# Substitutions in an antibody Fv against an IrrE N-terminal-like domain

The target is an IrrE N-terminal-like domain-containing protein, and the sequence used here may represent just one domain of it.

Target sequence: MKIPNKVKVGAIDYDVEMKPFIEANGSRNYQGACEYTKTEISILEDISEERKQDTFIHELTHAIFYEAGFEDQDEDVINRIGKVLHQVIEDNDFK

The binder is an antibody Fv. Its heavy- and light-chain residues take the prefixes H: and L:, while target residues have no prefix. Numbering runs sequentially along each chain and follows no antibody scheme.

Starting design: VH: EVQLEQSGAELMKPGASVKISCKATGYPIKMFYTEWIKQRPGHSLEWIGEINLLMGLTYYNEKVKGKVTFTADASSNTAYMQLSSLTSEDSAVYYCARGQGGLAYWGQGTTLTVSS VL: DIELTQSPATLSVTPGDSVSLSCRASQSISNFLHWYQQKSHESPRLLIKYATTLESGIPSRFSGSGSGTDFTLSINSVETEDFGVYFCQQSKHLPFTFGGGTKLDIK

Predicted structure:
């Protein structure tokens, strides 16, 4: 899977950026972030391609839930759905 | 002061199972991938796989699929690797490590000896 | 799996010599190549990350170069404490893979 530099989620375009640092909740320990108010998905630039793909899908899953109206999100649900979403994307050819 | 402390050496018989621990100090283990590496005497290093609790992800090298199980416990800040159905080919030093690509932090190693 | 081929397998040098160790990848790994030193009965020690970046606390006589498929670890003015085995490792793709190592013997 190629990670796009922009992804449309519902009616919103999210920018996808590779960054040297990800800071969230006062910590710089994250490998990715989804910032709804900025419409931005951030991915740590110096991780393996497979980790970048997993991180992208995880943050995209957050964006999908948010744009579908689920503002209170459970990380276990995100992880479980994200894994199946990644498999669906990898095993299928859309468009 | 990041440190990884592994459990002690193990002497095991073929067919048994063993669980090696890796306790992290100085960072929350949940937030990072923990790498596991095998080294047989006189051989190079072999990546076994990794676990990330935050992402709910585990990866196993295909060569060890079905042999190895990774777990981790955020409350004790400890990662675990379980090896099952031990054979003499499992005799090695096992390391845990942390890094994003380059592995800056390594445990001291756990020597596993499997003898009949 | 991405294969890393290290050469030479063994290198014998006199302290004060300058040396270069080679690591070649079977496909492009950009700069996702790291170098380690391992001494007898010790854990590996990260020397160089991302092909060229010296890890904190590592002497400046160590340096790394290369990108893509061909990488070099250089040691200027080898010291007796530098003996051991040197490994390269790629982190571009899973599974992570290591080279076979270069043994540096000090005379």
């Amino acid at each position: 899977m190629k990670i796009p530099n922009k992804v449309k989620v519902g009616a919103i375009d999210y920018d996808v950026e590779m960054k040297p640092f990800i800071e969230a909740n006062g910590s710089r320990n994250y490998q990715g972030a989804c910032e709804y108010t900025k419409t931005e998905i951030s991915i740590l630039e110096d991780i393996s391609e497979e980790r970048k793909q997993d991180t992208f899908i995880h943050e995209l899953t957050h964006a999908i839930f948010y744009e579908a109206g689920f503002e209170d999100q459970d990380e276990d649900v995100i992880n479980r759905i994200g894994k199946v979403l990644h498999q669906v994307i990898e095993d299928n050819d859309f468009k | 002061e990041v440190q990884l402390e592994q459990s002690g050496a193990e002497l095991m018989k073929p067919g048994a199972s063993v669980k090696i621990s890796c306790k992290a100090t100085g960072y929350p283990i949940k937030m990072f991938y923990t790498e596991w590496i095998k080294q047989r005497p006189g051989h190079s290093l072999e990546w076994i796989g990794e676990i990330n609790l935050l992402m709910g992800l585990t990866y196993y090298n295909e060569k060890v699929k079905g042999k190895v199980t990774f777990t981790a416990d955020a409350s004790s800040n400890t990662a675990y690797m379980q090896l099952s159905s031990l054979t003499s080919e499992d005799s090695a030093v096992y390391y845990c490590a942390r890094g994003q690509g380059g592995l800056a932090y390594w445990g001291q190693g756990t020597t596993l000896t499997v003898s009949s | 799996d991405i294969e890393l081929t290290q050469s030479p397998a063994t290198l014998s040098v006199t302290p004060g010599d300058s040396v270069s160790l080679s690591c070649r990848a079977s496909q492009s790994i950009s700069n996702f190549l790291h170098w380690y030193q391992q001494k007898s009965h010790e854990s590996p020690r990260l020397l160089i990350k991302y092909a060229t970046t010296l890890e904190s606390g590592i002497p400046s006589r160590f340096s790394g170069s290369g990108s893509g498929t061909d990488f070099t670890l250089s040691i200027n003015s080898v010291e007796t404490e530098d003996f051991g085995v040197y490994f390269c490792q790629q982190s571009k793709h899973l599974p992570f893979t290591f080279g076979g190592g270069t043994k540096l013997d000090i005379k």

The site combines loops, around R28 to Q31 and E45 to S48, with the strand residue L44 and a helical surface that includes E49, E50, R51, D54, H58, E75, N79 and K83. Each variant is built on, and compared with, the baseline, meaning the best design up to that point. All structures and binding effects described here come from computation, not from laboratory measurement.

## 1. H:Y33F and L:F96E

The first variant changes Y to F at position H:33, in CDR-H1, and F to E at position L:96, in CDR-L3. The tyrosine rests against Q31 and R51, while the phenylalanine only grazes S48 and R51.

The modelled interface deteriorates. H:F33 keeps the tyrosine's partners, but L:E96 forms no salt bridge with R51, and nearby L:H93 stops packing against E50. Losing the hydroxyl or introducing an unpaired charge could each be responsible.

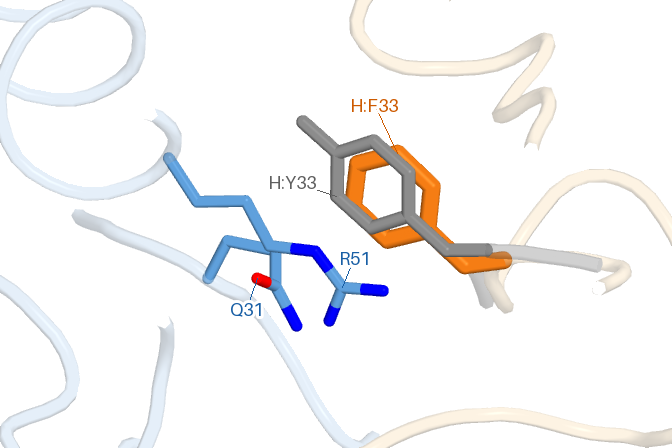
H:Y33F beside target Q31 and R51, with the old side chain in gray, the new one in orange and target residues in blue. The close-ups each come from a single predicted structure, whose polar contacts are dashed; the text goes by what most predictions agree on, which may be fewer bonds.

## 2. H:E35D

Next comes E to D at position H:35, in CDR-H1. The glutamate forms a salt bridge with R51, as does H:E50.

Computed binding is essentially unchanged, and the baseline stays. Aspartate is one methylene shorter but still makes the bridge, which suggests that either acid can serve here.

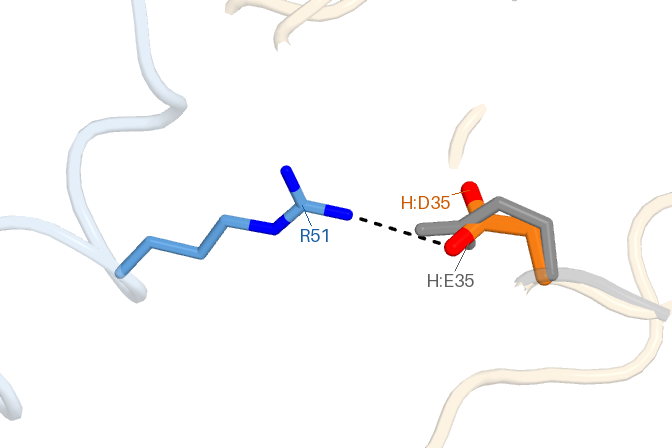
H:E35D with target R51.

## 3. H:E35W, H:Y59K and L:L94Y

This variant combines E to W at position H:35, Y to K at position H:59 and L to Y at position L:94. H:E35 pairs with R51, and H:Y59 has no consistent partner. L:L94 lies against E50 and hydrogen-bonds to it through the backbone.

The predicted loss is large. The complex cannot be placed reliably, so there are no new contacts to interpret. Replacing an acid beside R51 with a bulky neutral ring is a plausible cause, but the other substitutions may contribute.

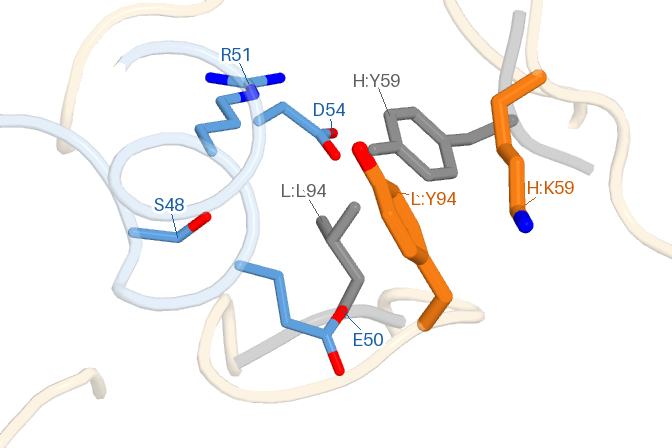
L:L94Y and H:Y59K with target S48, E50, R51 and D54.

## 4. L:Y50H and L:K92T

Here the light chain takes Y to H at position L:50 and K to T at position L:92. The CDR-L2 tyrosine sits against D46 and hydrogen-bonds to its backbone. The CDR-L3 lysine meets E49 through packing, a salt bridge and a backbone-to-backbone hydrogen bond.

Computed binding goes down, and the model settles on no dependable arrangement. Threonine cannot supply the positive charge, and histidine lacks tyrosine's reach, so either might weaken the hold on this acidic stretch.

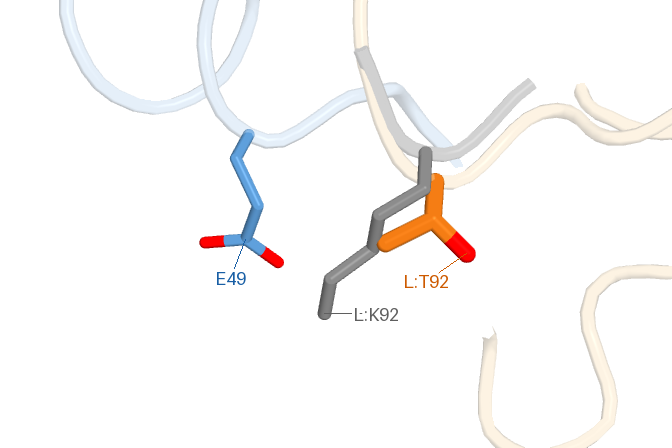
L:K92T with target E49.

## 5. H:Y33F, H:G99N and L:Y50T

The substitutions are Y to F at position H:33, G to N at position H:99 and Y to T at position L:50. The tyrosines contact Q31 and R51, and D46, respectively. The glycine, in CDR-H3, just brushes R51.

Together they are predicted to impair binding severely, leaving the binding mode uncertain. Asparagine may crowd R51, and threonine is probably too short to stand in for tyrosine at D46, but the effects cannot be separated.

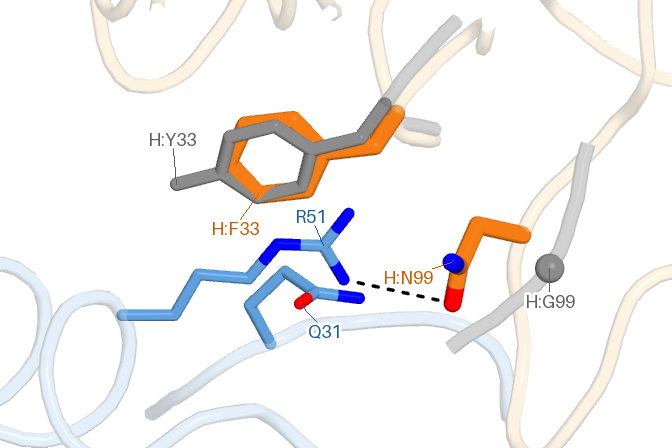
H:Y33F and H:G99N with target Q31 and R51.

## 6. H:Y33W and H:M55S

This pair is Y to W at position H:33 and M to S at position H:55. The tyrosine lies against Q31 and R51, and the CDR-H2 methionine against H58.

The modelled interface deteriorates sharply, with no trustworthy pose. Tryptophan may be too broad for the tyrosine's space, while serine gives up most of methionine's nonpolar surface.

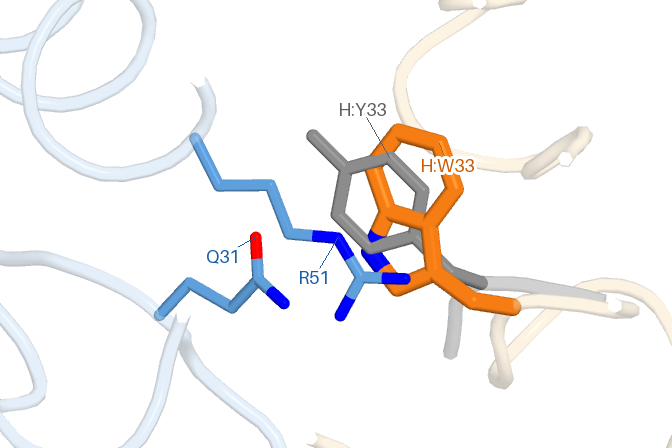
H:Y33W with target Q31 and R51.

## 7. H:A104D

The sole substitution is A to D at position H:104, in CDR-H3. The alanine makes no lasting contact with the target.

The result is a predicted gain, and this variant becomes the baseline. The aspartate has no steady target partner either, so contacts do not explain the result. An indirect effect on the loop's shape is possible.

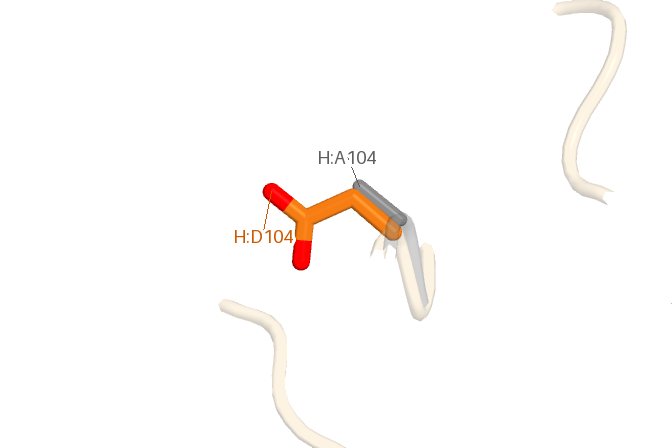
H:A104D, with no target residue close enough to be drawn.

## 8. H:E35D and H:L54F

E to D at position H:35 returns, now with L to F at position H:54, in CDR-H2. The glutamate bridges to R51, and the leucine's backbone hydrogen-bonds to N79.

Computed binding goes up, and both substitutions carry forward. Those interactions survive, while H:F54 lies against Y30 and E75, and H:Q100 gains contact with D46. Since H:E35D alone made little difference earlier, the ring's broader packing surface is the likelier explanation, although H:L54F is never tested alone.

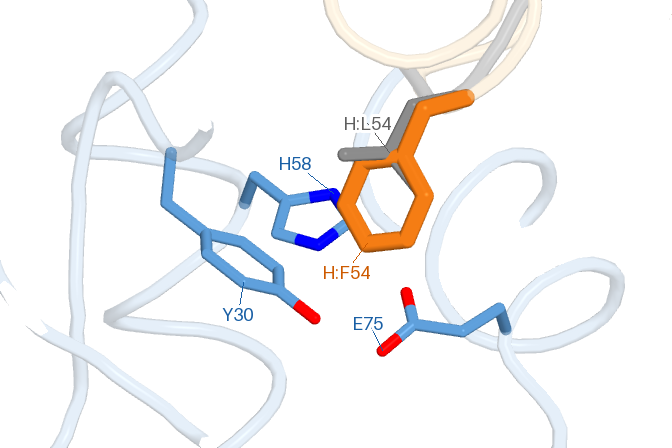
H:L54F with target Y30, H58 and E75.

## 9. H:L53A, H:G56D and L:E55D

This variant brings L to A at position H:53, G to D at position H:56 and E to D at position L:55. Of the old residues, only the glycine engages the target consistently, through a backbone hydrogen bond to K83.

The modelled interface improves, and all three join the baseline. H:D56 keeps that bond, adds a salt bridge to K83 and rests against N79. Nearby, H:F54 gains R28 and N29, H:F32 moves from N29 to Y30, and H:M31 leaves N29. The new charge pair is an attractive explanation, but H:A53 and L:D55 could act indirectly despite having no steady target contact.

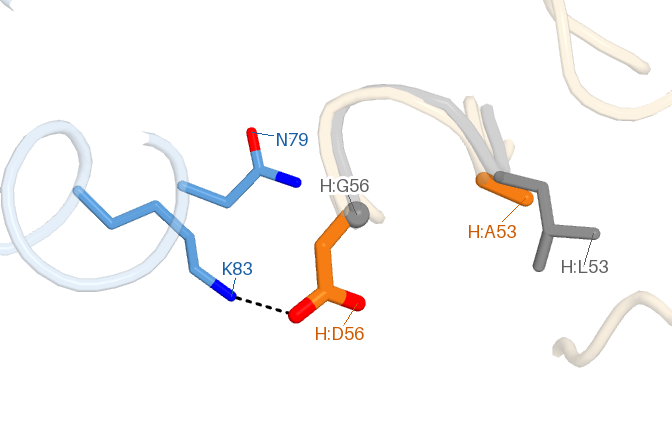
H:G56D and H:L53A with target N79 and K83.

## 10. H:G99V

Now the substitution is G to V at position H:99. In the current baseline, this glycine's backbone hydrogen-bonds to R51.

Computed binding falls steeply. Valine loses that bond, H:D35 loses its salt bridge to R51, and H:Q100 no longer packs against L44 or D46. Contacts gained elsewhere do not compensate. Glycine probably provides space or a backbone shape that a side chain disturbs, which would also fit the asparagine in variant 5.

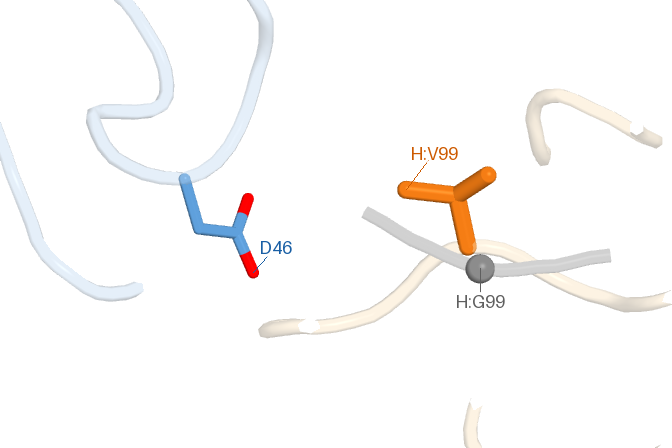
H:G99V with target D46.

## 11. H:Y33T, H:D35Y and L:Y50Q

The changes are Y to T at position H:33, D to Y at position H:35 and Y to Q at position L:50. The old residues provide, in order, packing against Q31 and R51, a salt bridge to R51, and packing and hydrogen bonding at D46.

A large predicted loss follows, and the binder shifts on the target. H:T33 hydrogen-bonds to Q31 but leaves R51, H:Y35 finds no steady partner, and L:Q50 scarcely reaches D46. H:F32 and H:F54 also lose contacts along R28 to Y30. Weakening the hold on both R51 and D46 probably unsettles the whole interface.

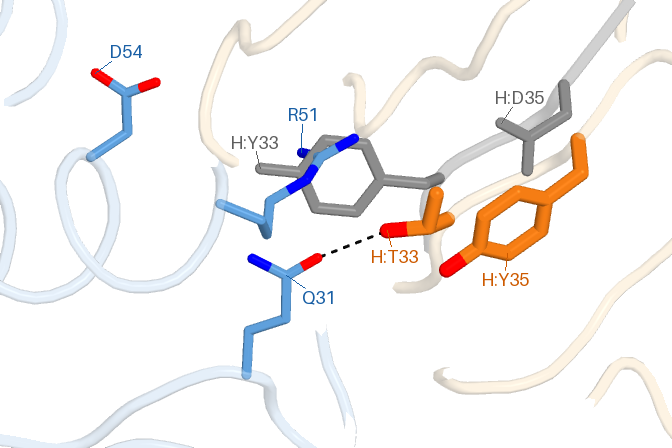
H:Y33T and H:D35Y with target Q31, R51 and D54.

## 12. L:L94F

This variant makes L to F at position L:94, where leucine contacts E50 through packing and a backbone hydrogen bond.

The substitution is predicted to impair binding. Phenylalanine preserves both interactions, yet the heavy-chain contacts rearrange: H:F54 loses R28 and N29, H:F32 trades Y30 for N29, and H:M31 gains N29 and Q31. The larger ring may nudge the Fv out of register, a reading compatible with the tyrosine in variant 3.

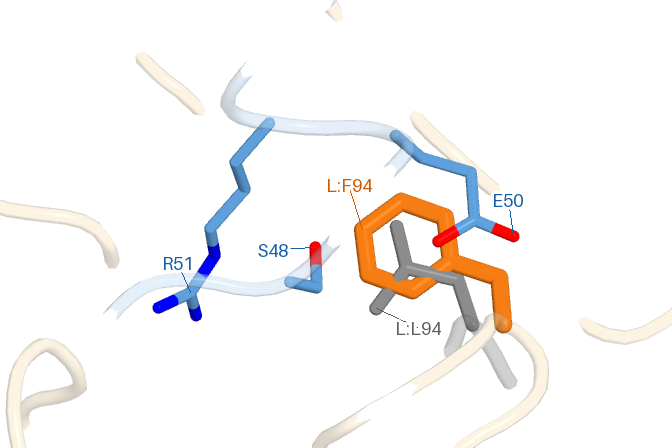
L:L94F with target S48, E50 and R51.

## 13. H:G101K

In CDR-H3, the substitution is G to K at position H:101. The glycine makes only glancing contact with D46.

The modelled interface deteriorates. Lysine reaches L44 and hydrogen-bonds to the backbone of P20, but forms no salt bridge with D46. Its neighbor H:Q100 gains a hydrogen bond to Q31 and stops packing against D46. The added contacts may come at the price of a less favorable loop conformation.

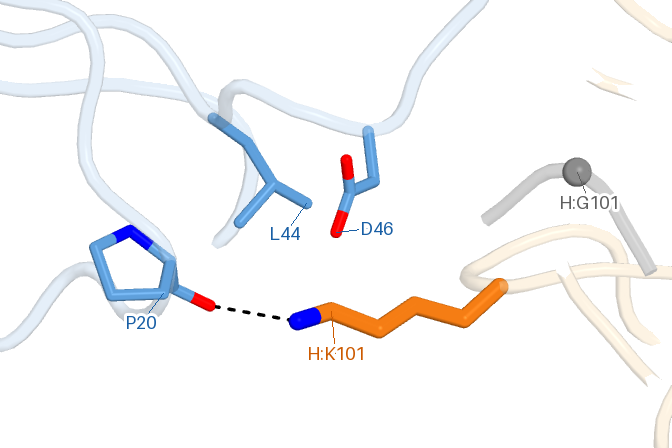
H:G101K with target P20, L44 and D46, with the old binder laid onto the new pose.

## 14. H:P28V, H:M31R and L:Y50L

This variant combines P to V at position H:28, M to R at position H:31 and Y to L at position L:50. The proline skims Y30, the methionine rests against R28 and Y30, and the tyrosine holds D46.

Computed binding drops heavily, and no reliable pose emerges. Arginine could be repelled by R28, leucine cannot make tyrosine's side-chain hydrogen bond, and removing proline may loosen CDR-H1. Any of these might contribute.

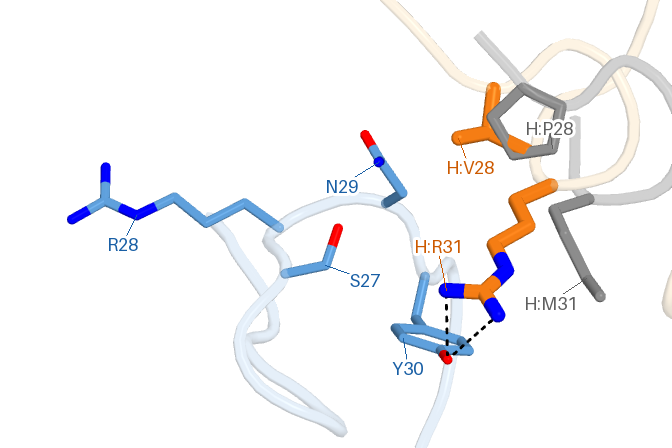
H:M31R and H:P28V with target S27, R28, N29 and Y30.

## 15. H:M31F and H:F54H

Here the substitutions are M to F at position H:31 and F to H at position H:54. The methionine touches R28 and Y30. The phenylalanine lies against R28, N29 and E75, with its backbone bonded to N79.

The predicted loss is severe, and the binder's placement becomes uncertain. Both residues face the same target loop, where a rigid ring may fit less well than flexible methionine, and histidine offers less nonpolar surface than phenylalanine.

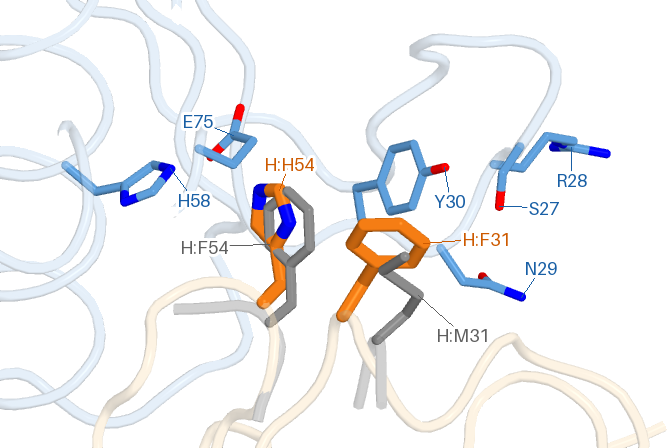
H:F54H and H:M31F with target S27, R28, N29, Y30, H58 and E75.

## What the target wants from a binder

The best design overall is variant 9, which carries H:E35D, H:L53A, H:L54F, H:G56D, H:A104D and L:E55D. Its predicted binding is far better than that of the starting design, and its interface is modelled with confidence.

Final design: VH: EVQLEQSGAELMKPGASVKISCKATGYPIKMFYTDWIKQRPGHSLEWIGEINAFMDLTYYNEKVKGKVTFTADASSNTAYMQLSSLTSEDSAVYYCARGQGGLDYWGQGTTLTVSS VL: DIELTQSPATLSVTPGDSVSLSCRASQSISNFLHWYQQKSHESPRLLIKYATTLDSGIPSRFSGSGSGTDFTLSINSVETEDFGVYFCQQSKHLPFTFGGGTKLDIK

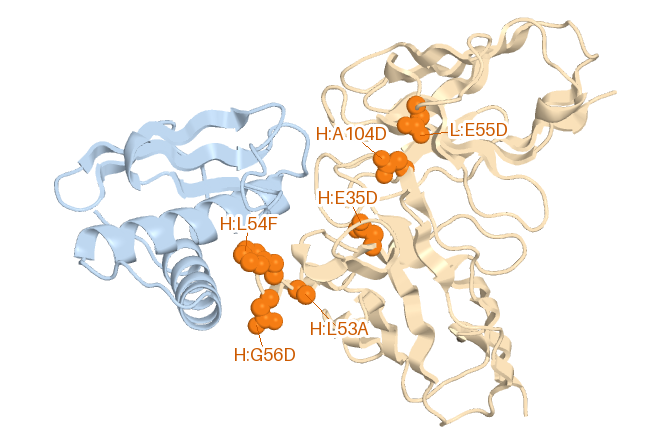
The whole final complex, with the target in pale blue, the binder in pale orange and side chains that differ from the start as orange spheres.

The predictions favor surrounding R51 with acids at H:35 and H:50, tyrosine at H:33, and backbone hydrogen bonds from H:G99 and H:Q100. Either aspartate or glutamate serves at H:35. Around R28 to Q31, they favor nonpolar and aromatic side chains: H:M31, H:F32, H:F54 and H:M55, the last also reaching H58. K83 is met by an acid at H:56 and by H:L57.

On the acidic stretch, the favored design keeps L:F32 and L:Y50 at D46, a positive L:K92 at E49, and L:H93 and L:L94 at E50. Aspartate at H:104 is also favored, for reasons the contacts do not reveal.

The clearest things to avoid, each a predicted loss on its own, are valine at H:99, lysine at H:101 and phenylalanine at L:94. Replacing H:Y33, L:Y50 or H:M31, or putting an aromatic residue at H:35, always accompanies a predicted loss, but these changes appear only in combinations, so their individual costs remain uncertain.